# Mutating an antibody Fv against an HMA domain-containing protein

The target is an HMA domain-containing protein from Bacteroidota.

Target sequence: MNTLKFKSNINCTGCLSKVTPVMNDEKAIQQWDVNLEHDDRTLTVETNDLSAEEVQKIVGKVGFKAQLIED

Starting Fv, numbered sequentially along each chain: VH: EVQLVESGAEVVKPGASVKMSCKASGYTYVTSDSHWIKQTPGQGLEWIGAINFNNGRTSYTQKFKVKATLTSDKSSSTAYMQLSSLTSEDSAVYFCARFVFINQTIKLYWGQGTSVTVSS VL: DIVMTQSPASLTVSLGQRATISCRASKSLSGNLVNDLHWYQQRPGQPPKLLIYLGKYLASGVPARFNGSGSGTDFTLNIHPVEEEDAATYYCQHFSDDPQTFGSGTKLEIK

Structure prediction before any mutation:
Amino acid sequence: MNTLKFKSNINCTGCLSKVTPVMNDEKAIQQWDVNLEHDDRTLTVETNDLSAEEVQKIVGKVGFKAQLIED
Amino acid sequence: EVQLVESGAEVVKPGASVKMSCKASGYTYVTSDSHWIKQTPGQGLEWIGAINFNNGRTSYTQKFKVKATLTSDKSSSTAYMQLSSLTSEDSAVYFCARFVFINQTIKLYWGQGTSVTVSS
Amino acid sequence: DIVMTQSPASLTVSLGQRATISCRASKSLSGNLVNDLHWYQQRPGQPPKLLIYLGKYLASGVPARFNGSGSGTDFTLNIHPVEEEDAATYYCQHFSDDPQTFGSGTKLEIK
């Protein structure tokens, strides 16, 4: 189980309404969340199989961007 | 459970202003957009505008741009709408609404409505 | 401004039958994999309630007899089987850009 964290431009609950179906439809995502109260709008994704680039592509399908936060 | 509680009914004279509030009770995400919708008796719904709690950005339907002013207080999770220069055409029920993200689920909450009556 | 044209204005349906409500936008609401459209139910004396979001997804607690479909400019809300509690006014709303306008509403009556 890998935890990937991203800075995102998902900055409102209306934005979340578009992201929610594509994230929930992705079976390789075990859990995800967006912290709208953090300045980074941190997107957290728990997955066994997805790379950061694949997560970025998923949110890109609905017009949003995510930048991987490196340790 | 989240509830949106709007301020009470207003009876006012033409030319006055009124400021109504919409407060989330219970636990809520203070970063949600707050939307405002007008409904006159026997008529449909008119979108007035919205305000983002995070950055204070507003957007309005053109006919309400002068009529309505949206503000918010993030610390109290309260959105406000002021209506100015009231006429009888402003008599309506005014709803607030917010989308909330909880446990990977989108929920929409509506307030009970604030009735505004403009009478001479 | 995107104009939302909703039809019919009123509809009377027998208990257990199908109700079909149409919503047409003056501009495509289809985006990247989703449609920028919601459906609402408003019972008399109550605030509106979200039924369908993004054109097809059921809101929390909404029974499966409600179905949203369509794309582009043409969208449909189906209710089957219709139950007595479905007597209400139904609205579509787009949110593709601002202002996020509503359709004029469809009053559903059960006979």

All structures and effects on binding described here are computed, not measured.

Trial 1. Heavy-chain Tyr29Leu and light-chain Tyr57Phe together leave predicted affinity essentially unchanged. Tyr29 only grazes target Glu37, and leucine makes no lasting contact. Phe57 rests on target Pro21 as the tyrosine does, suggesting that this contact needs no hydroxyl. The starting design remains the parent sequence.

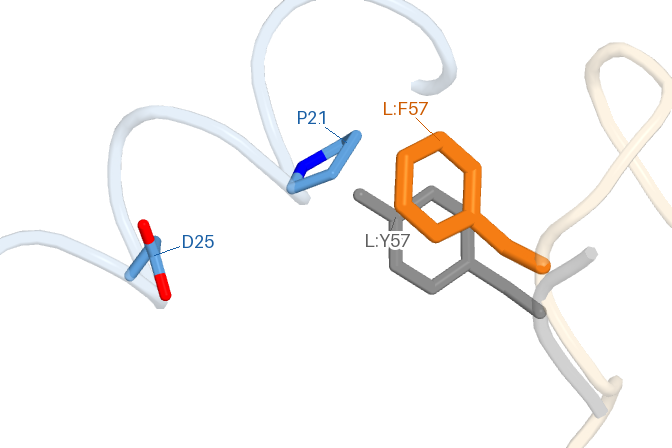
Light-chain Tyr57Phe near target Pro21 and Asp25, with the old side chain gray, the new one orange and target residues blue. Here and below, any dashes link polar atoms that lie close in one sampled model; the text goes by what most predictions agree on, which may be fewer bonds.

Trial 2. With heavy-chain Thr31Lys, predicted affinity increases. The short CDR-H1 threonine has no stable contact, whereas lysine packs against target Leu16 and Leu36 and forms a salt bridge with target Asp33. Its hydrocarbon stem and charged tip probably suit this mixed surface. Heavy-chain Ser32 and Asp33 also gain hydrogen bonds to target Thr13, although some contacts elsewhere lapse. Lys31 joins the parent sequence.

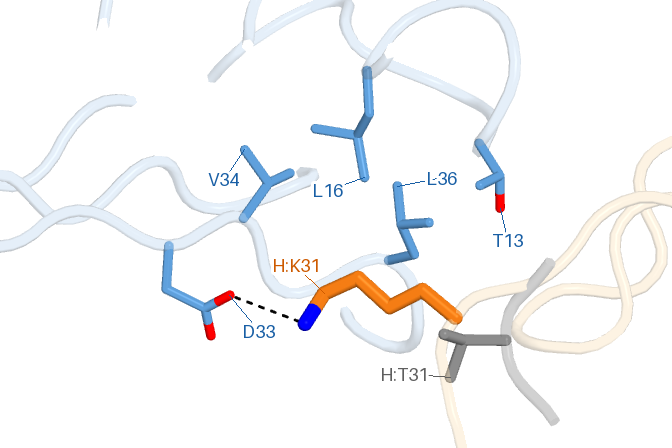
Heavy-chain Thr31Lys, with the old binder laid onto the new pose, beside target Thr13, Leu16, Asp33, Val34 and Leu36.

Trial 3. Combining heavy-chain Asp33Tyr with light-chain Ser96Thr decreases predicted affinity. In the parent sequence, heavy-chain Asp33 hydrogen-bonds to target Thr13 and the backbone of Gly14, while the Ser96 backbone bonds to target Lys18. A bulky tyrosine plausibly disrupts the aspartate's close polar fit, but the mutant cannot be placed reliably on the target and the two effects cannot be separated. Neither mutation is kept.

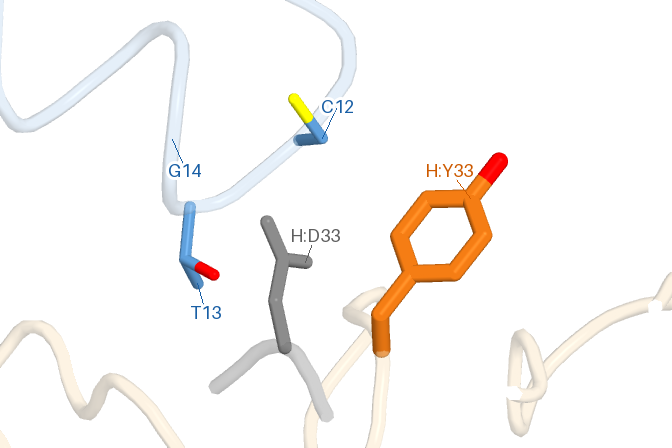
Heavy-chain Asp33Tyr with target Cys12, Thr13 and Gly14.

Trial 4. Heavy-chain Phe99Leu, in CDR-H3, increases predicted affinity. Both side chains pack against target Thr13, so the contacts alone do not explain the gain. The smaller leucine may fit more comfortably at the start of this target helix. It is carried forward.

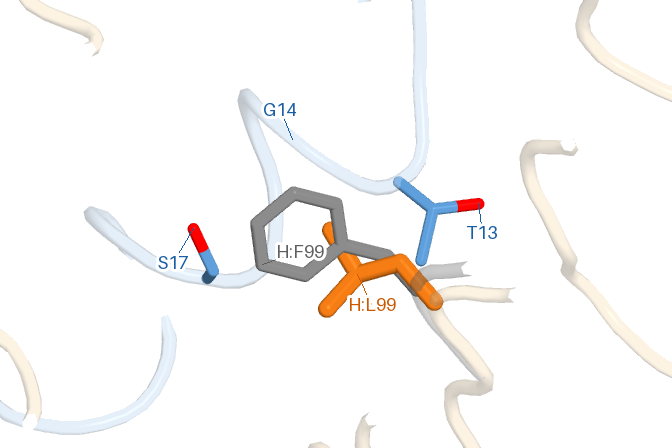
Heavy-chain Phe99Leu with target Thr13, Gly14 and Ser17.

Trial 5. On making heavy-chain Ile106Pro, predicted affinity decreases sharply. Isoleucine covers target Leu16 and Ser17, while proline meets Ser17 and Thr20 and leaves the leucine. Lost hydrophobic packing is a likely cause, and proline may also constrain the CDR-H3 backbone. Ile106 stays.

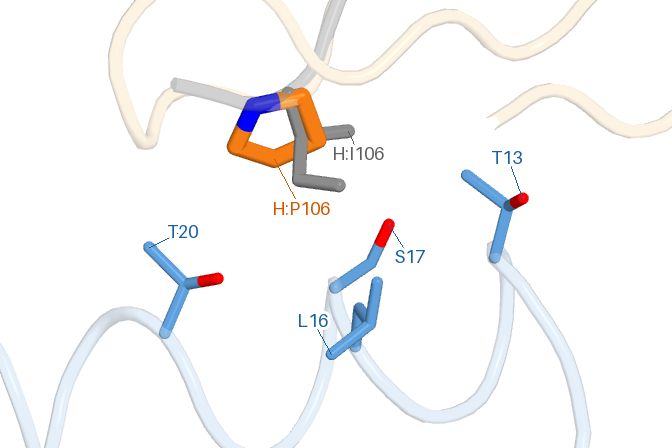
Heavy-chain Ile106Pro with target Thr13, Leu16, Ser17 and Thr20.

Trial 6. Light-chain Val34Asp has little effect on predicted affinity. The CDR-L1 valine packs against target Val62, whereas aspartate only brushes Val22. A new backbone hydrogen bond from light-chain Phe95 to target Lys18 may compensate, or the valine contact may simply contribute little. The parent sequence stands.

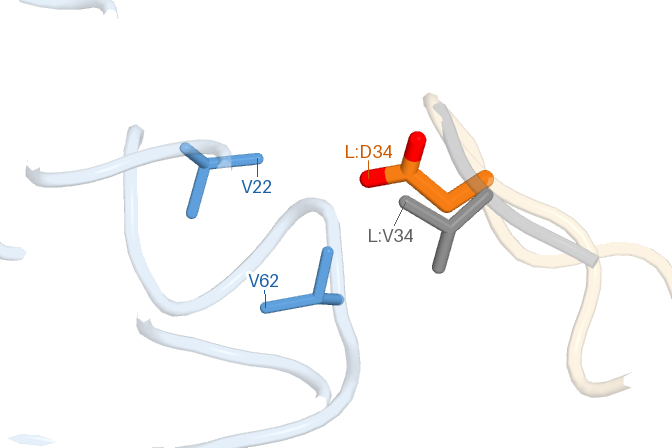
Light-chain Val34Asp with target Val22 and Val62.

Trial 7. The heavy-chain pair Phe101Ile and Ile106Tyr produces a large decrease in predicted affinity. Phe101 spans target Leu16, Thr20 and Trp32, but isoleucine reaches only Thr13 and Leu16. Tyr106 keeps Ser17 and, like proline before it, loses Leu16. New light-chain backbone bonds to target Lys18 do not make up the difference. Weaker coverage of the hydrophobic patch probably matters, though neither mutation can be blamed alone. Both are discarded.

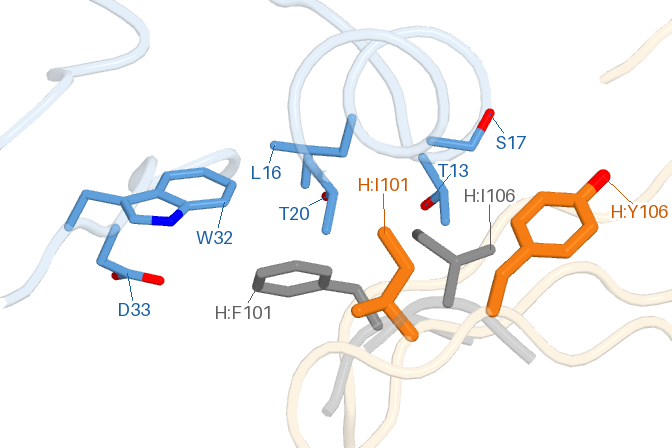
Heavy-chain Phe101Ile and Ile106Tyr with target Thr13, Leu16, Ser17, Thr20, Trp32 and Asp33.

Trial 8. Heavy-chain Asn52Asp with light-chain Asn32Gly holds predicted affinity about level. In CDR-H2, position 52 loses its hydrogen bond to target Thr13. Light-chain position 32 loses its backbone bond and most of its packing with target Lys61, and heavy-chain Asp33 gives up some contacts with Thr13. The contacts do not reveal why these losses cost so little. Neither mutation is adopted.

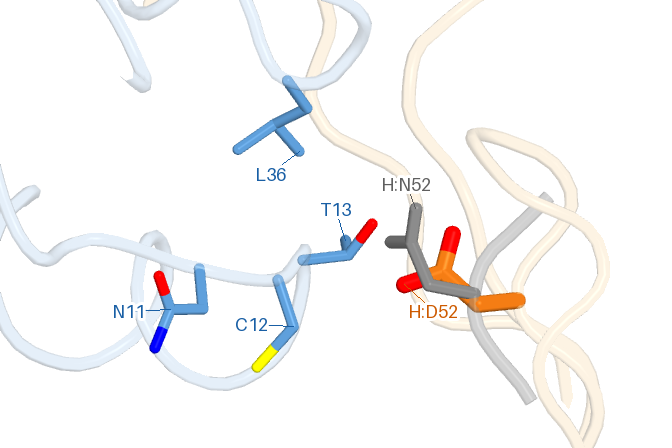
Heavy-chain Asn52Asp with target Asn11, Cys12, Thr13 and Leu36.

Trial 9. When heavy-chain Tyr29Phe and Leu99Phe are combined, predicted affinity decreases steeply. In this parent sequence, unlike the starting design, Tyr29 packs against and hydrogen-bonds to target Glu37. Phenylalanine lacks the hydroxyl and loses contact. Phe99 touches target Thr13 and Ser17, while heavy-chain Asp33 loses bonds to Thr13 and Gly14, possibly through crowding. Trial 4 suggests that reversing the change at position 99 accounts for part of the decrease. Tyr29 and Leu99 remain.

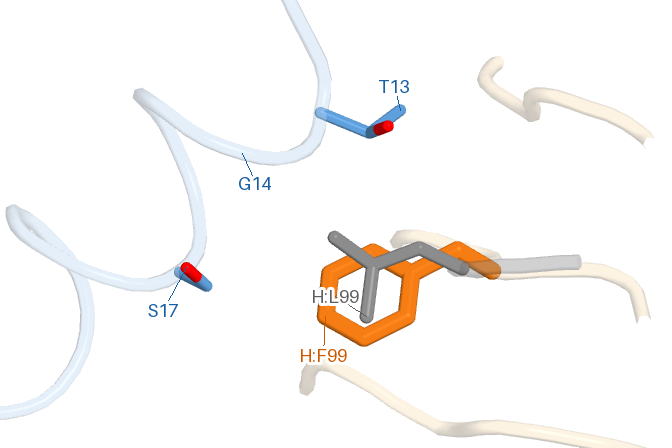
Heavy-chain Leu99Phe with target Thr13, Gly14 and Ser17.

Trial 10. Heavy-chain Asn55Ala together with Gln104Asn decreases predicted affinity. Asn55 hydrogen-bonds to the backbone of target Asn11 and Leu36 and packs against Arg41, all of which alanine gives up. Asn104 retains the backbone bond to target Asn24 but loses glutamine's packing and hydrogen bond with Trp32, presumably because it is shorter. Heavy-chain Arg57 gains a bond to Asn11 yet comes near the similarly charged Arg41. Either mutation could be responsible, and both are dropped.

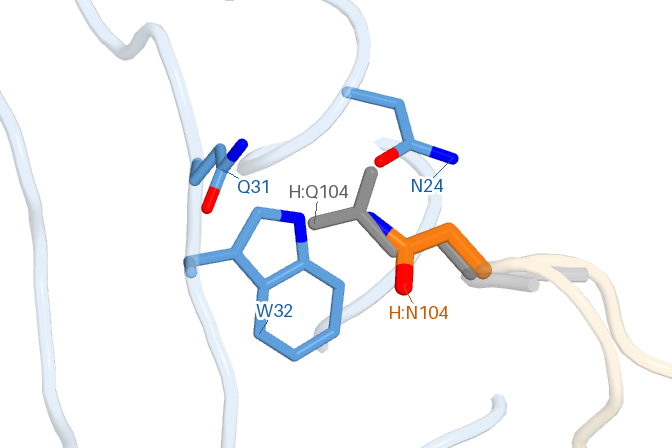
Heavy-chain Gln104Asn with target Asn24, Gln31 and Trp32.

Trial 11. Heavy-chain Ser32Tyr brings a large decrease in predicted affinity. Serine hydrogen-bonds through its backbone to target Thr13, which tyrosine scarcely reaches. Heavy-chain Tyr29 also loses its bond to target Glu37, and heavy-chain Asp33 loses contacts with Thr13. The large ring probably displaces CDR-H1. Serine is retained.

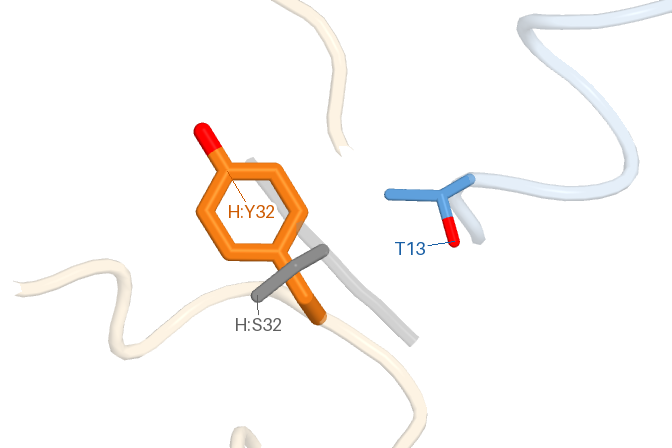
Heavy-chain Ser32Tyr with target Thr13.

Trial 12. With heavy-chain Ser32Phe, predicted affinity decreases markedly. Phenylalanine packs against target Thr13, but the backbone bond disappears. Neighboring heavy-chain residues lose contacts too: Tyr29 its bond to Glu37, Lys31 its packing on Leu16, and Asp33 a bond to Thr13. Since both aromatic residues behave alike, bulk is a likelier cause than the tyrosine hydroxyl. The parent sequence keeps Ser32.

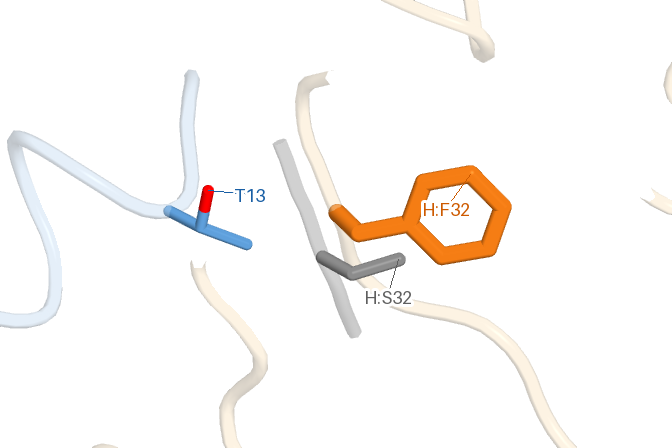
Heavy-chain Ser32Phe with target Thr13.

Trial 13. Heavy-chain Gln104Met and light-chain Asp36Leu jointly increase predicted affinity. Methionine keeps the backbone bond to target Asn24 and forfeits the hydrogen bond to Trp32, but packs against both Gln31 and Trp32. Leucine gives up a salt bridge with target Lys18 while still packing against it. Elsewhere, the light chain gains contacts with Ser17, Lys18 and Pro21 and loses some with Lys61. Nonpolar packing may be worth more here than the polar bonds it replaces, though the individual contributions are unknown. Both mutations enter the parent sequence.

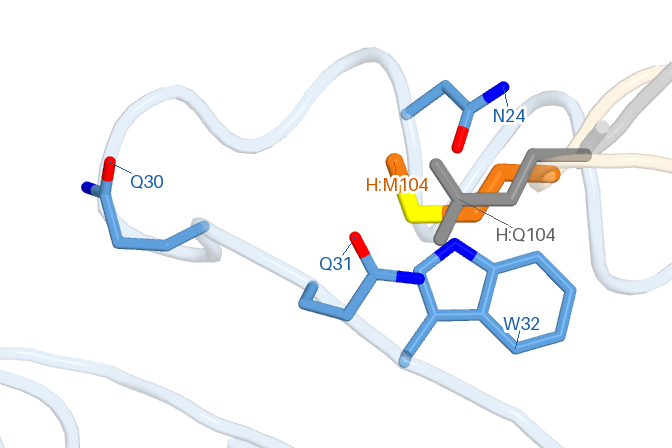
Heavy-chain Gln104Met with target Asn24, Gln30, Gln31 and Trp32.

Trial 14. After heavy-chain Asn52Ser and light-chain Gly31Leu, predicted affinity increases. Serine loses the asparagine's contacts with target Cys12 and Thr13. In CDR-L1, where glycine merely skims target Lys61, leucine packs against Val62, as light-chain Val34 now does too. Heavy-chain Lys31 gains packing on target Leu16 and a bond to the Val34 backbone of the target. The added hydrophobic contact is an attractive explanation, but the smaller serine could also help CDR-H1 settle. Both are carried forward.

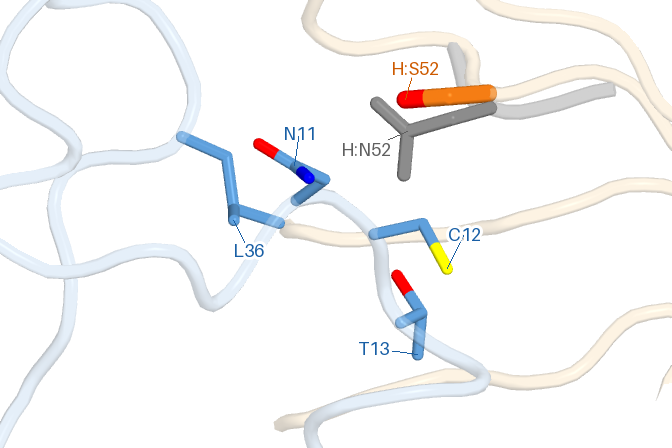
Heavy-chain Asn52Ser with target Asn11, Cys12, Thr13 and Leu36.

Trial 15. Light-chain Asn32Tyr leaves predicted affinity much as it was. Tyrosine still packs against target Lys61 but lacks the asparagine's hydrogen bond to its backbone. Together with the glycine in trial 8, this suggests a tolerant position. Asn32 is retained.

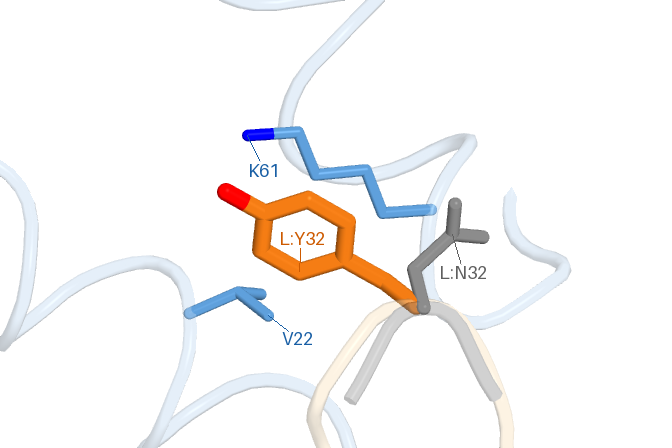
Light-chain Asn32Tyr with target Val22 and Lys61.

The best design is the one from trial 14, with a confidently modelled interface and far higher predicted affinity than the start. It carries heavy-chain Thr31Lys, Asn52Ser, Phe99Leu and Gln104Met, and light-chain Gly31Leu and Asp36Leu.

Final sequence: VH: EVQLVESGAEVVKPGASVKMSCKASGYTYVKSDSHWIKQTPGQGLEWIGAISFNNGRTSYTQKFKVKATLTSDKSSSTAYMQLSSLTSEDSAVYFCARLVFINMTIKLYWGQGTSVTVSS VL: DIVMTQSPASLTVSLGQRATISCRASKSLSLNLVNLLHWYQQRPGQPPKLLIYLGKYLASGVPARFNGSGSGTDFTLNIHPVEEEDAATYYCQHFSDDPQTFGSGTKLEIK

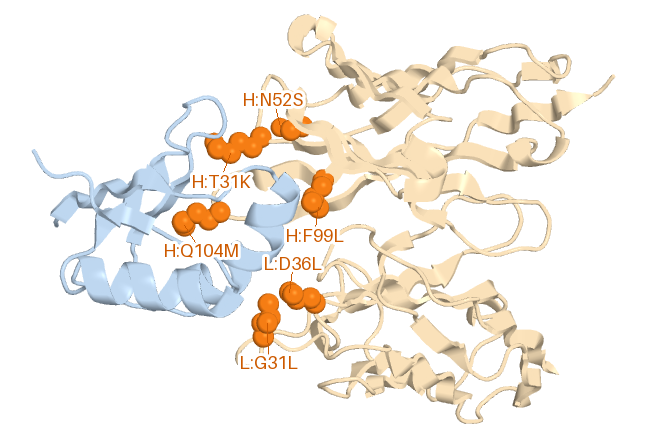
The final complex, with the target pale blue, the binder pale orange and side chains that differ from the start shown as orange spheres.

Against this target, the predictions favor a close fit around Thr13 and Gly14, with a small serine at heavy-chain 32, a hydrogen-bonding aspartate at 33 and leucine rather than phenylalanine at 99. They favor a long, positive side chain at heavy-chain 31, crossing target Leu16 and Leu36 to reach target Asp33. The patch around Leu16 and Trp32 appears to want nonpolar cover from heavy-chain Phe101, Ile106 and Met104. On evidence from paired mutations, leucines also suit light-chain 31 and 36, against target Val62 and Lys18, and the hydrogen bonds of heavy-chain Tyr29 and Asn55 are worth preserving. Light-chain 32, 34 and 57 seem more forgiving. The changes to avoid are aromatic bulk at heavy-chain 32, 33 or 99, proline at 106, and CDR-H3 mutations that withdraw packing from Leu16 or Trp32.